# Fitting a nanobody to a rhodanese-like domain

The target was a rhodanese-like domain-containing protein from Bacillota, and the binder was a 113-residue nanobody. Every structure and binding outcome here was computed, and none was checked by experiment.

Target sequence: MKELETIAFREIEKYKNDRNCIIIDLRSGEQFREGHVDGAWNIPYEYLEEARSMLPRQKLLLLYCERGGTAMLAGKELMEKGYRVKAAVGGFEH

Starting nanobody: DVQLVESGGGLVQPGGSLRLSCAASESIFGMGSMAWYRQGPGEQRELVAVISITGESLYADSVKGRFTISRDNAKNMVYLLMSNLRPEDTAVYYCNRLSDSPWGQGTQVTVSS

This is the structural model for those sequences.
Amino acid sequence: MKELETIAFREIEKYKNDRNCIIIDLRSGEQFREGHVDGAWNIPYEYLEEARSMLPRQKLLLLYCERGGTAMLAGKELMEKGYRVKAAVGGFEH
Amino acid sequence: DVQLVESGGGLVQPGGSLRLSCAASESIFGMGSMAWYRQGPGEQRELVAVISITGESLYADSVKGRFTISRDNAKNMVYLLMSNLRPEDTAVYYCNRLSDSPWGQGTQVTVSS
């Protein structure tokens, strides 16, 4: 059984130009507009399942939110559906 | 409240092209990610394309390579350029934010020979 992998939030910015990774900001559109990790896609958690099939299965999805709880939940859901994912510990707490 | 008005639909033959437009009553820059959805006869509404504030886009597999979403923040417009249309693309198309907001009336696209 796979275990959800994690990554420290401060390490996510190292992947902003990595074409094999997609950084996903799970916070609201309003929070994203106020500040976000450069290169991140804003997909608020409540819309993630609706958008899930559009996400590439061959890339690593790096998820973050405000404090890490939502990213862990979303990461587990995506991993169970066969996506490659890491959830951030910590988050964009501005 | 934000109002979104879709237009540009119509009857087209398979292989044809259409450009859908979405006019917003407020600045779409402040709305964040924008999306096109569609709902075919007897089907659930499905997400077709998303475009971020900065113009990056994602597409459903069923339309990838044929549809292009774009936005013009200065004109408060979102577009969906549809090419190489197929009968299964027949649906009412809706523009919306990738967040909780009311749906517009949509615009009907019918692909039939």
């Amino acid at each position: 059984m796979k275990e959800l992998e994690t990554i420290a939030f401060r390490e996510i910015e190292k992947y902003k130009n990595d074409r094999n990774c997609i950084i996903i900001d799970l916070r609201s559109g309003e929070q994203f507009r106020e500040g976000h990790v450069d290169g991140a896609w804003n997909i608020p958690y409540e819309y993630l399942e609706e958008a899930r099939s559009m996400l590439p299965r061959q890339k690593l999805l790096l998820l973050y939110c405000e404090r890490g709880g939502t990213a862990m939940l979303a990461g587990k859901e995506l991993m169970e559906k066969g996506y490659r994912v890491k959830a951030a510990v910590g988050g964009f707490e501005h | 409240d934000v109002q979104l008005v879709e237009s540009g639909g119509g009857l087209v033959q398979p292989g044809g092209s259409l450009r859908l437009s979405c006019a917003a009553s407020e600045s779409i820059f402040g709305m964040g990610s924008m999306a096109w959805y569609r709902q075919g006869p007897g089907e659930q509404r499905e997400l077709v394309a998303v475009i971020s504030i900065t113009g990056e886009s994602l597409y459903a597999d069923s339309v990838k390579g044929r549809f292009t979403i774009s936005r013009d923040n200065a004109k408060n417009m979102v577009y969906l350029l549809m090419s190489n249309l197929r009968p299964e693309d027949t649906a009412v198309y809706y523009c919306n934010r990738l967040s909780d907001s009311p749906w517009g009336q949509g615009t009907q696209v019918t692909v039939s020979s």

Residues are numbered sequentially along each chain, without an antibody numbering scheme.

In the starting model, the nanobody's CDR2 loop set S52, E56 and L58 against target W41, I53 against target F32, and V50 and L58 against target M54. Framework residue L47 rested on the target's helical E50, A51 and M54. In CDR3, L98 met target I43, while S99 and D100 made backbone hydrogen bonds to target Y47.

Each mutant was built from, and compared with, the best design so far, called the incumbent.

## CDR3 and CDR1

S101→T in CDR3 brought no appreciable change in predicted binding. Neither serine nor threonine kept a steady contact with the target, so the added methyl group apparently had nothing to engage. The starting design remained the incumbent.

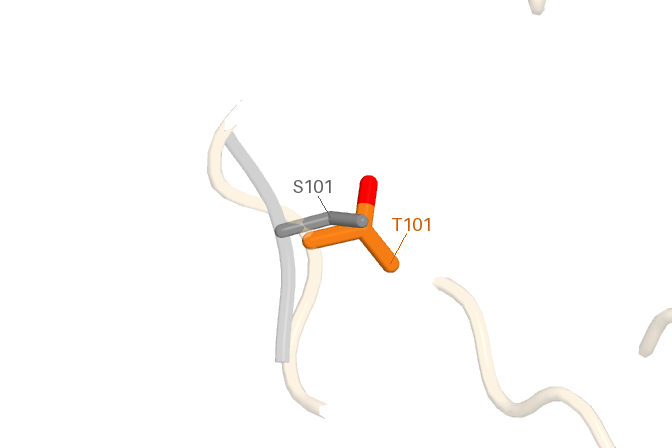
S101→T, with the old binder laid onto the new pose and no target residue near enough to draw; close-ups show old side chains in gray, new ones in orange and target residues in blue. The close-ups each come from a single predicted structure, whose polar contacts are dashed; only those that persist from model to model count as bonds in the text.

All told, the CDR1 mutant S33→T was predicted to bind far more strongly. Serine had only grazed target N42, whereas threonine hydrogen-bonded to its backbone. Threonine's methyl branch may have held the hydroxyl in a useful orientation. This mutant became the incumbent.

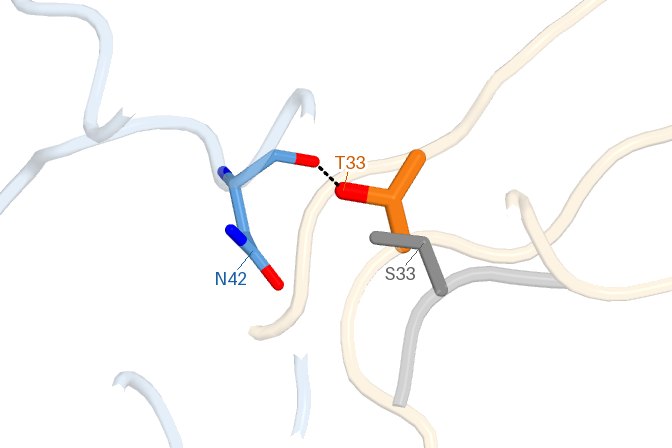
S33→T beside target N42.

## CDR2 at target W41

For S52→G, the modelled interface bound worse, and the mutation was dropped. Serine had rested against target W41, but glycine made no lasting contact. Losing even that small side chain, or loosening the loop, could explain the cost.

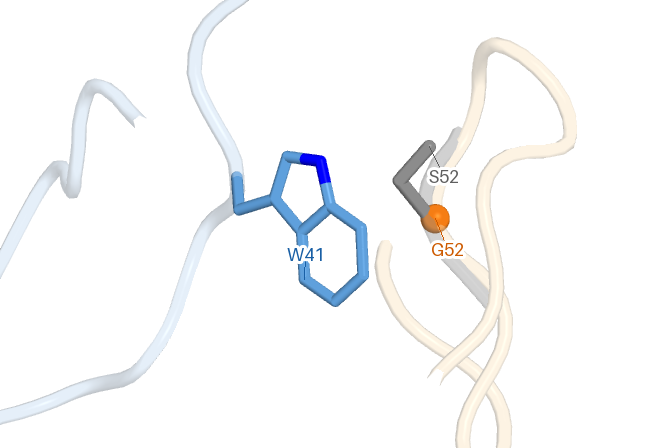
S52→G beside target W41.

## CDR3 at target I43 and Y47

In the S99→N mutant, predicted binding was far weaker than in the incumbent. Serine only brushed target Y47 in the incumbent, yet with asparagine the nanobody could not be placed reliably. That left no contacts to explain the loss.

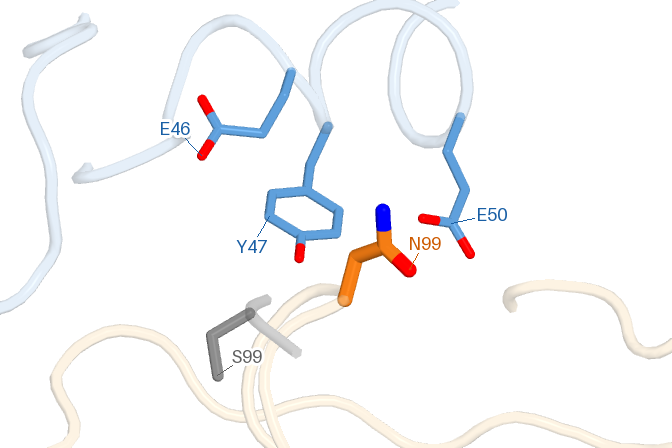
S99→N laid onto the earlier design's pose, with target E46, Y47 and E50.

With S99→F engineered in, the nanobody was expected to be a much looser partner. Phenylalanine went beyond serine's light touch to lie against target Y47, E50 and A51. However, binder T33 lost its hydrogen bond to target N42, and binder L47 and L98 came off target A51 and I43, respectively. Both substitutions suggested little room for a larger residue, and S99 stayed.

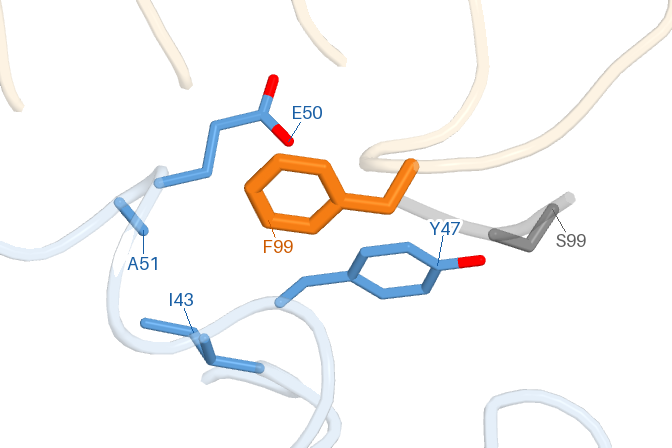
S99→F among target I43, Y47, E50 and A51.

Carrying L98→G, the nanobody was predicted to bind much less readily. Leucine had supplied a hydrophobic contact with target I43, and without that side chain no dependable pose emerged. The contact probably helped anchor CDR3.

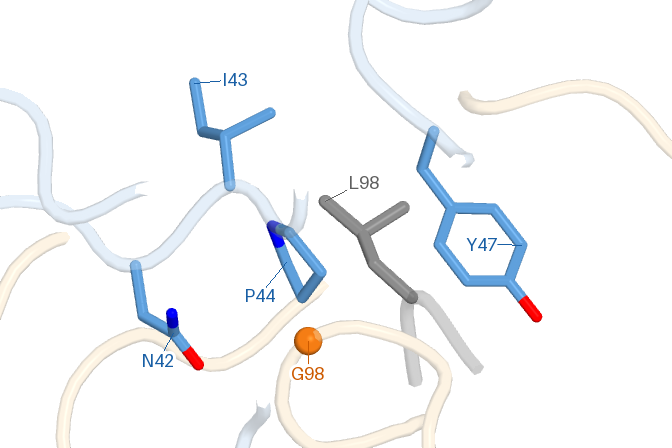
L98→G with target N42, I43, P44 and Y47.

L98→R gave a far worse predicted binder. Again the pose was uncertain. Arginine has ample length, but its charged tip is presumably a poor substitute for leucine beside target I43. The incumbent kept L98.

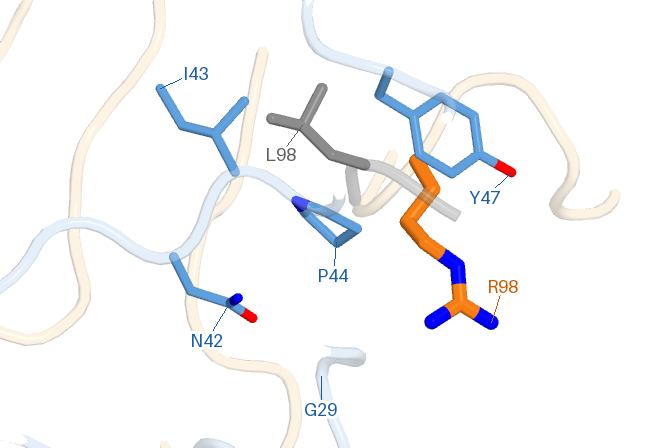
L98→R laid onto the earlier design's pose, with target G29, N42, I43, P44 and Y47.

Overall, the D100→P mutant was computed to bind more strongly. Aspartate had made only glancing contact with target Y47 in the incumbent, while proline packed against it. Proline's nonpolar ring pairs well with aromatic side chains and may also have stiffened CDR3. The mutation joined S33→T in the new incumbent.

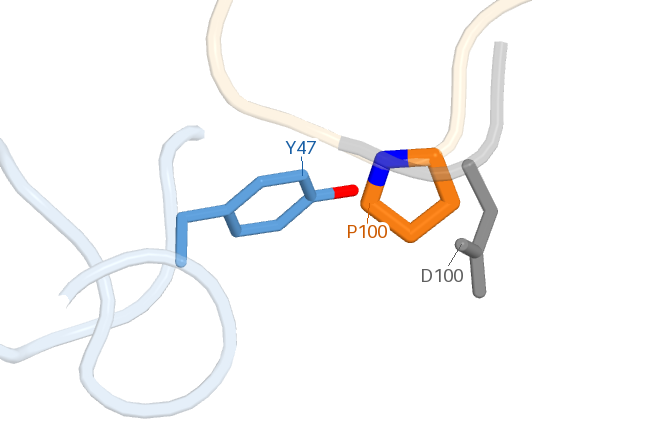
D100→P beside target Y47.

## CDR1 and CDR2 around target F32, W41 and N42

For T33→W, the modelled interface bound far worse. Threonine had leaned on target W41 and hydrogen-bonded to the target N42 backbone. Tryptophan kept such a bond but lay against target N42 and I43, and the pose shifted. Binder S99 gained packing on target Y47, while binder V50 and S52 left target W41 and binder I53 left target F32. The bulky ring seemed to pry CDR2 away.

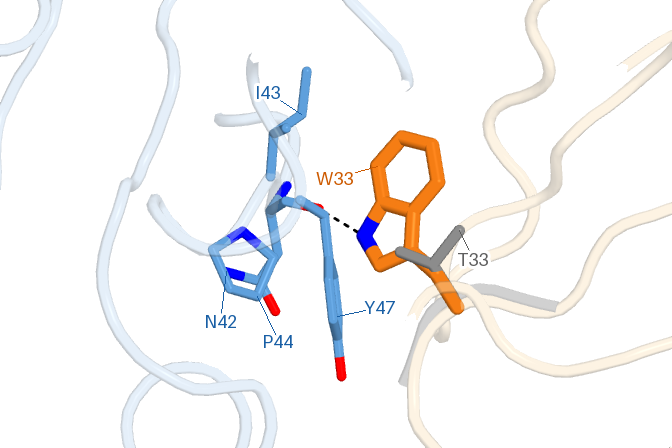
T33→W, with the old binder laid onto the new pose, near target N42, I43, P44 and Y47.

In the T33→N mutant, the predicted hold on the target was much weaker than the incumbent's. Asparagine still touched target W41 but lacked threonine's hydrogen bond to target N42. Binder I53 also lost target F32, and target Y47 lost both its packing with binder L98 and its backbone hydrogen bond from binder S99. Polarity alone was apparently insufficient, and T33 stayed.

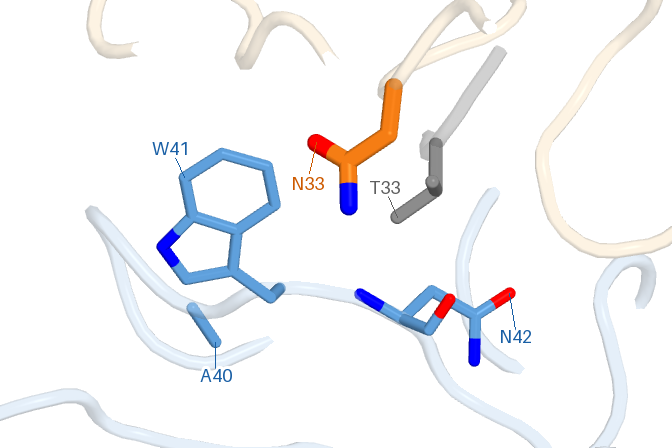
T33→N with target A40, W41 and N42.

Engineering E56→I into CDR2 made the nanobody a far looser partner in the prediction. Isoleucine met target W41, as glutamate had, but binder I53 parted from target F32, and binder L98 and S99 lost their respective packing and hydrogen bond with target Y47. The local contact did not explain these losses, although a branched, nonpolar residue may have disturbed the loop. The mutation was discarded.

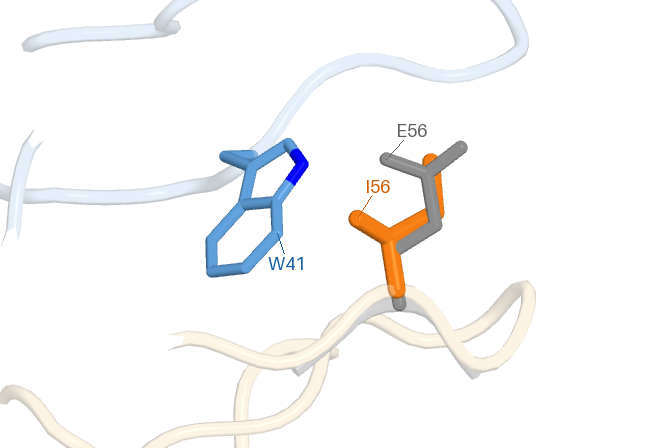
E56→I beside target W41.

With I53→V in CDR2, the nanobody was expected to bind less readily. Isoleucine had sat against target F32, which valine, one carbon shorter, scarcely reached. The extra length appeared to matter, so I53 was retained.

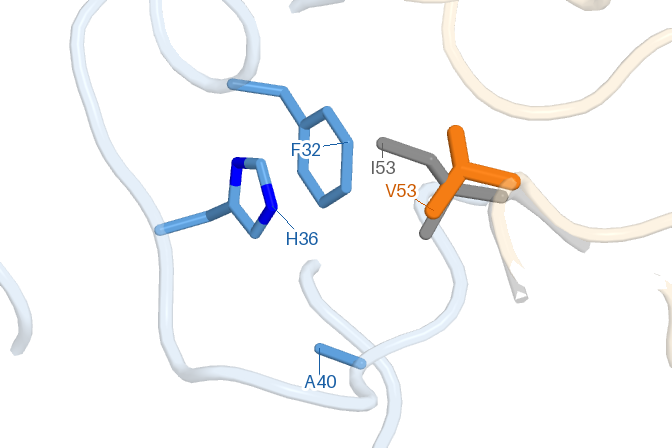
I53→V with target F32, H36 and A40.

G32→V in CDR1 produced a far worse binder by computation. Glycine had skimmed target F32, whereas valine pressed on target R33. That contact alone did not account for the drop, though the loop may need glycine's small size or backbone freedom. The incumbent stood.

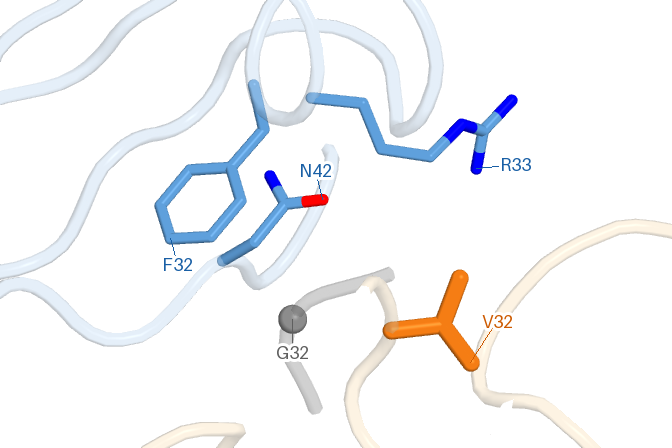
Binder G32→V with target F32, R33 and N42.

## The binder loops along target W41 to P56

All told, the CDR3 mutant L98→F was predicted to bind more strongly. Leucine had contacted target I43 and Y47, and phenylalanine kept both while adding target P44, although framework L47 lost its packing on target E50. A broader hydrophobic side chain seemed to fill this patch better, consistent with the poor results for glycine and arginine. This mutant became the incumbent.

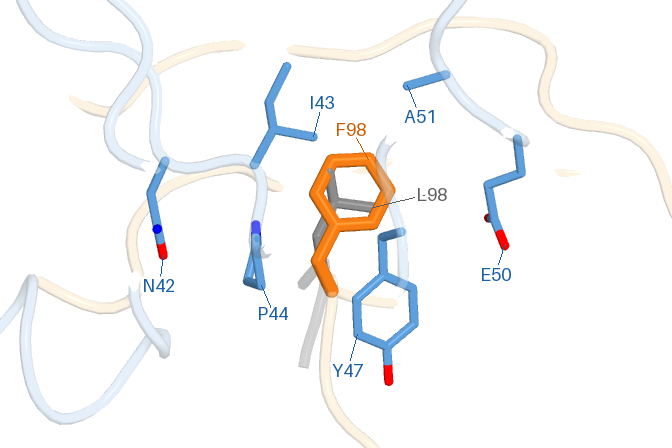
L98→F with target N42, I43, P44, Y47, E50 and A51.

For E56→D in CDR2, the modelled interface bound about as well as before. Glutamate had both packed against and hydrogen-bonded to target W41, while the shorter aspartate kept only the packing. Set beside the isoleucine result, this suggested that acidic or polar character mattered more than that hydrogen bond. The incumbent kept E56.

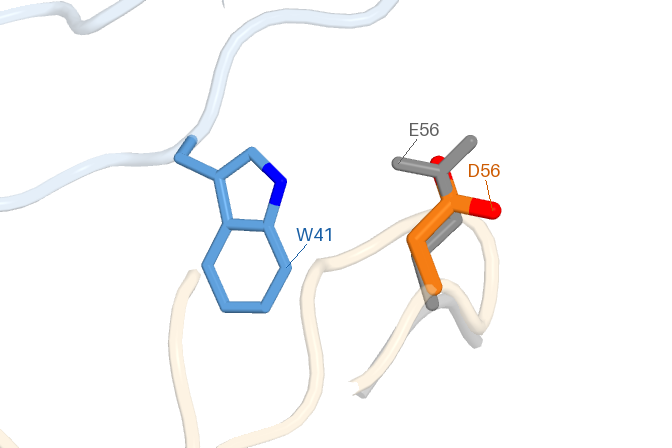
E56→D beside target W41.

In the CDR1 mutant T33→Y, computed binding was far weaker than in the incumbent. Threonine's contacts with target W41 and the N42 backbone gave way to a complex with no trustworthy pose. Like tryptophan, tyrosine was probably too bulky, and it was not kept.

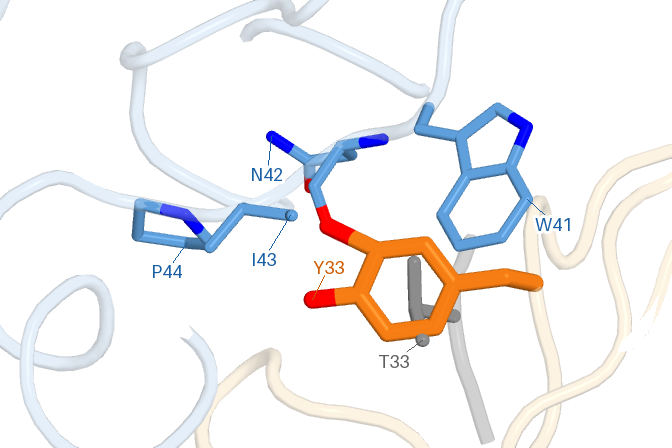
T33→Y with target W41, N42, I43 and P44.

With L58→Y built into CDR2, the nanobody was predicted to be a much looser partner. Tyrosine preserved leucine's contacts with target W41 and M54, reached target I22 and P56, and hydrogen-bonded to target K59. These contacts did not explain the decline, a reminder that touching more residues need not improve an interface. L58 stayed.

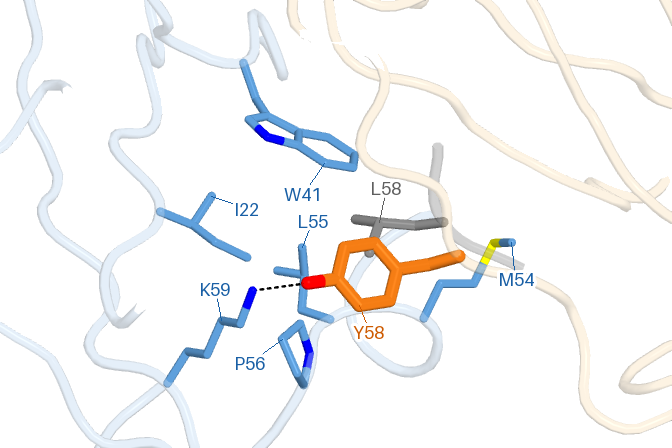
L58→Y among target I22, W41, M54, L55, P56 and K59.

## The whole interface

The best design combined S33→T, D100→P and L98→F. It was predicted to bind far better than the start, with a confidently modelled interface.

Final nanobody: DVQLVESGGGLVQPGGSLRLSCAASESIFGMGTMAWYRQGPGEQRELVAVISITGESLYADSVKGRFTISRDNAKNMVYLLMSNLRPEDTAVYYCNRFSPSPWGQGTQVTVSS

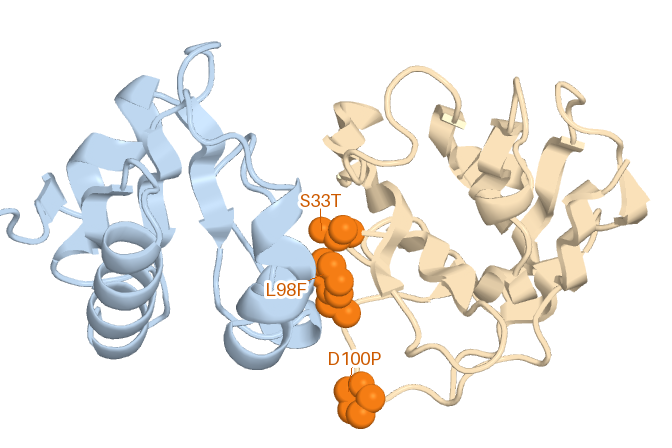
The final complex, with the target in pale blue, the binder in pale orange and the mutated side chains T33, F98 and P100 as orange spheres.

In this model, framework Y37 also hydrogen-bonded to target E50, and binder G30 made a backbone hydrogen bond to target R33. Binder R97 lay close to that same target arginine, a possible repulsion that no mutant tested.

The predictions favored a binder that gripped the target's W41–P44 loop and nearby Y47. In CDR1, that meant a compact threonine at 33, bonding to the target N42 backbone, with glycine beside it at 32. In CDR3, it meant a broad hydrophobic phenylalanine at 98 over target I43, P44 and Y47, a small serine at 99 and proline at 100. In CDR2, the preferred residues were serine at 52 and either acidic residue at 56 against target W41, isoleucine at 53 to reach target F32, and leucine at 58 across target W41 and M54.

The predictions disfavored trimming binder positions 52, 53 or 98, and enlarging 32, 58 or 99. They also argued against aromatics or asparagine at 33, isoleucine at 56 and arginine at 98. New contacts paid off only when the rest of the interface stayed largely intact, and not always then.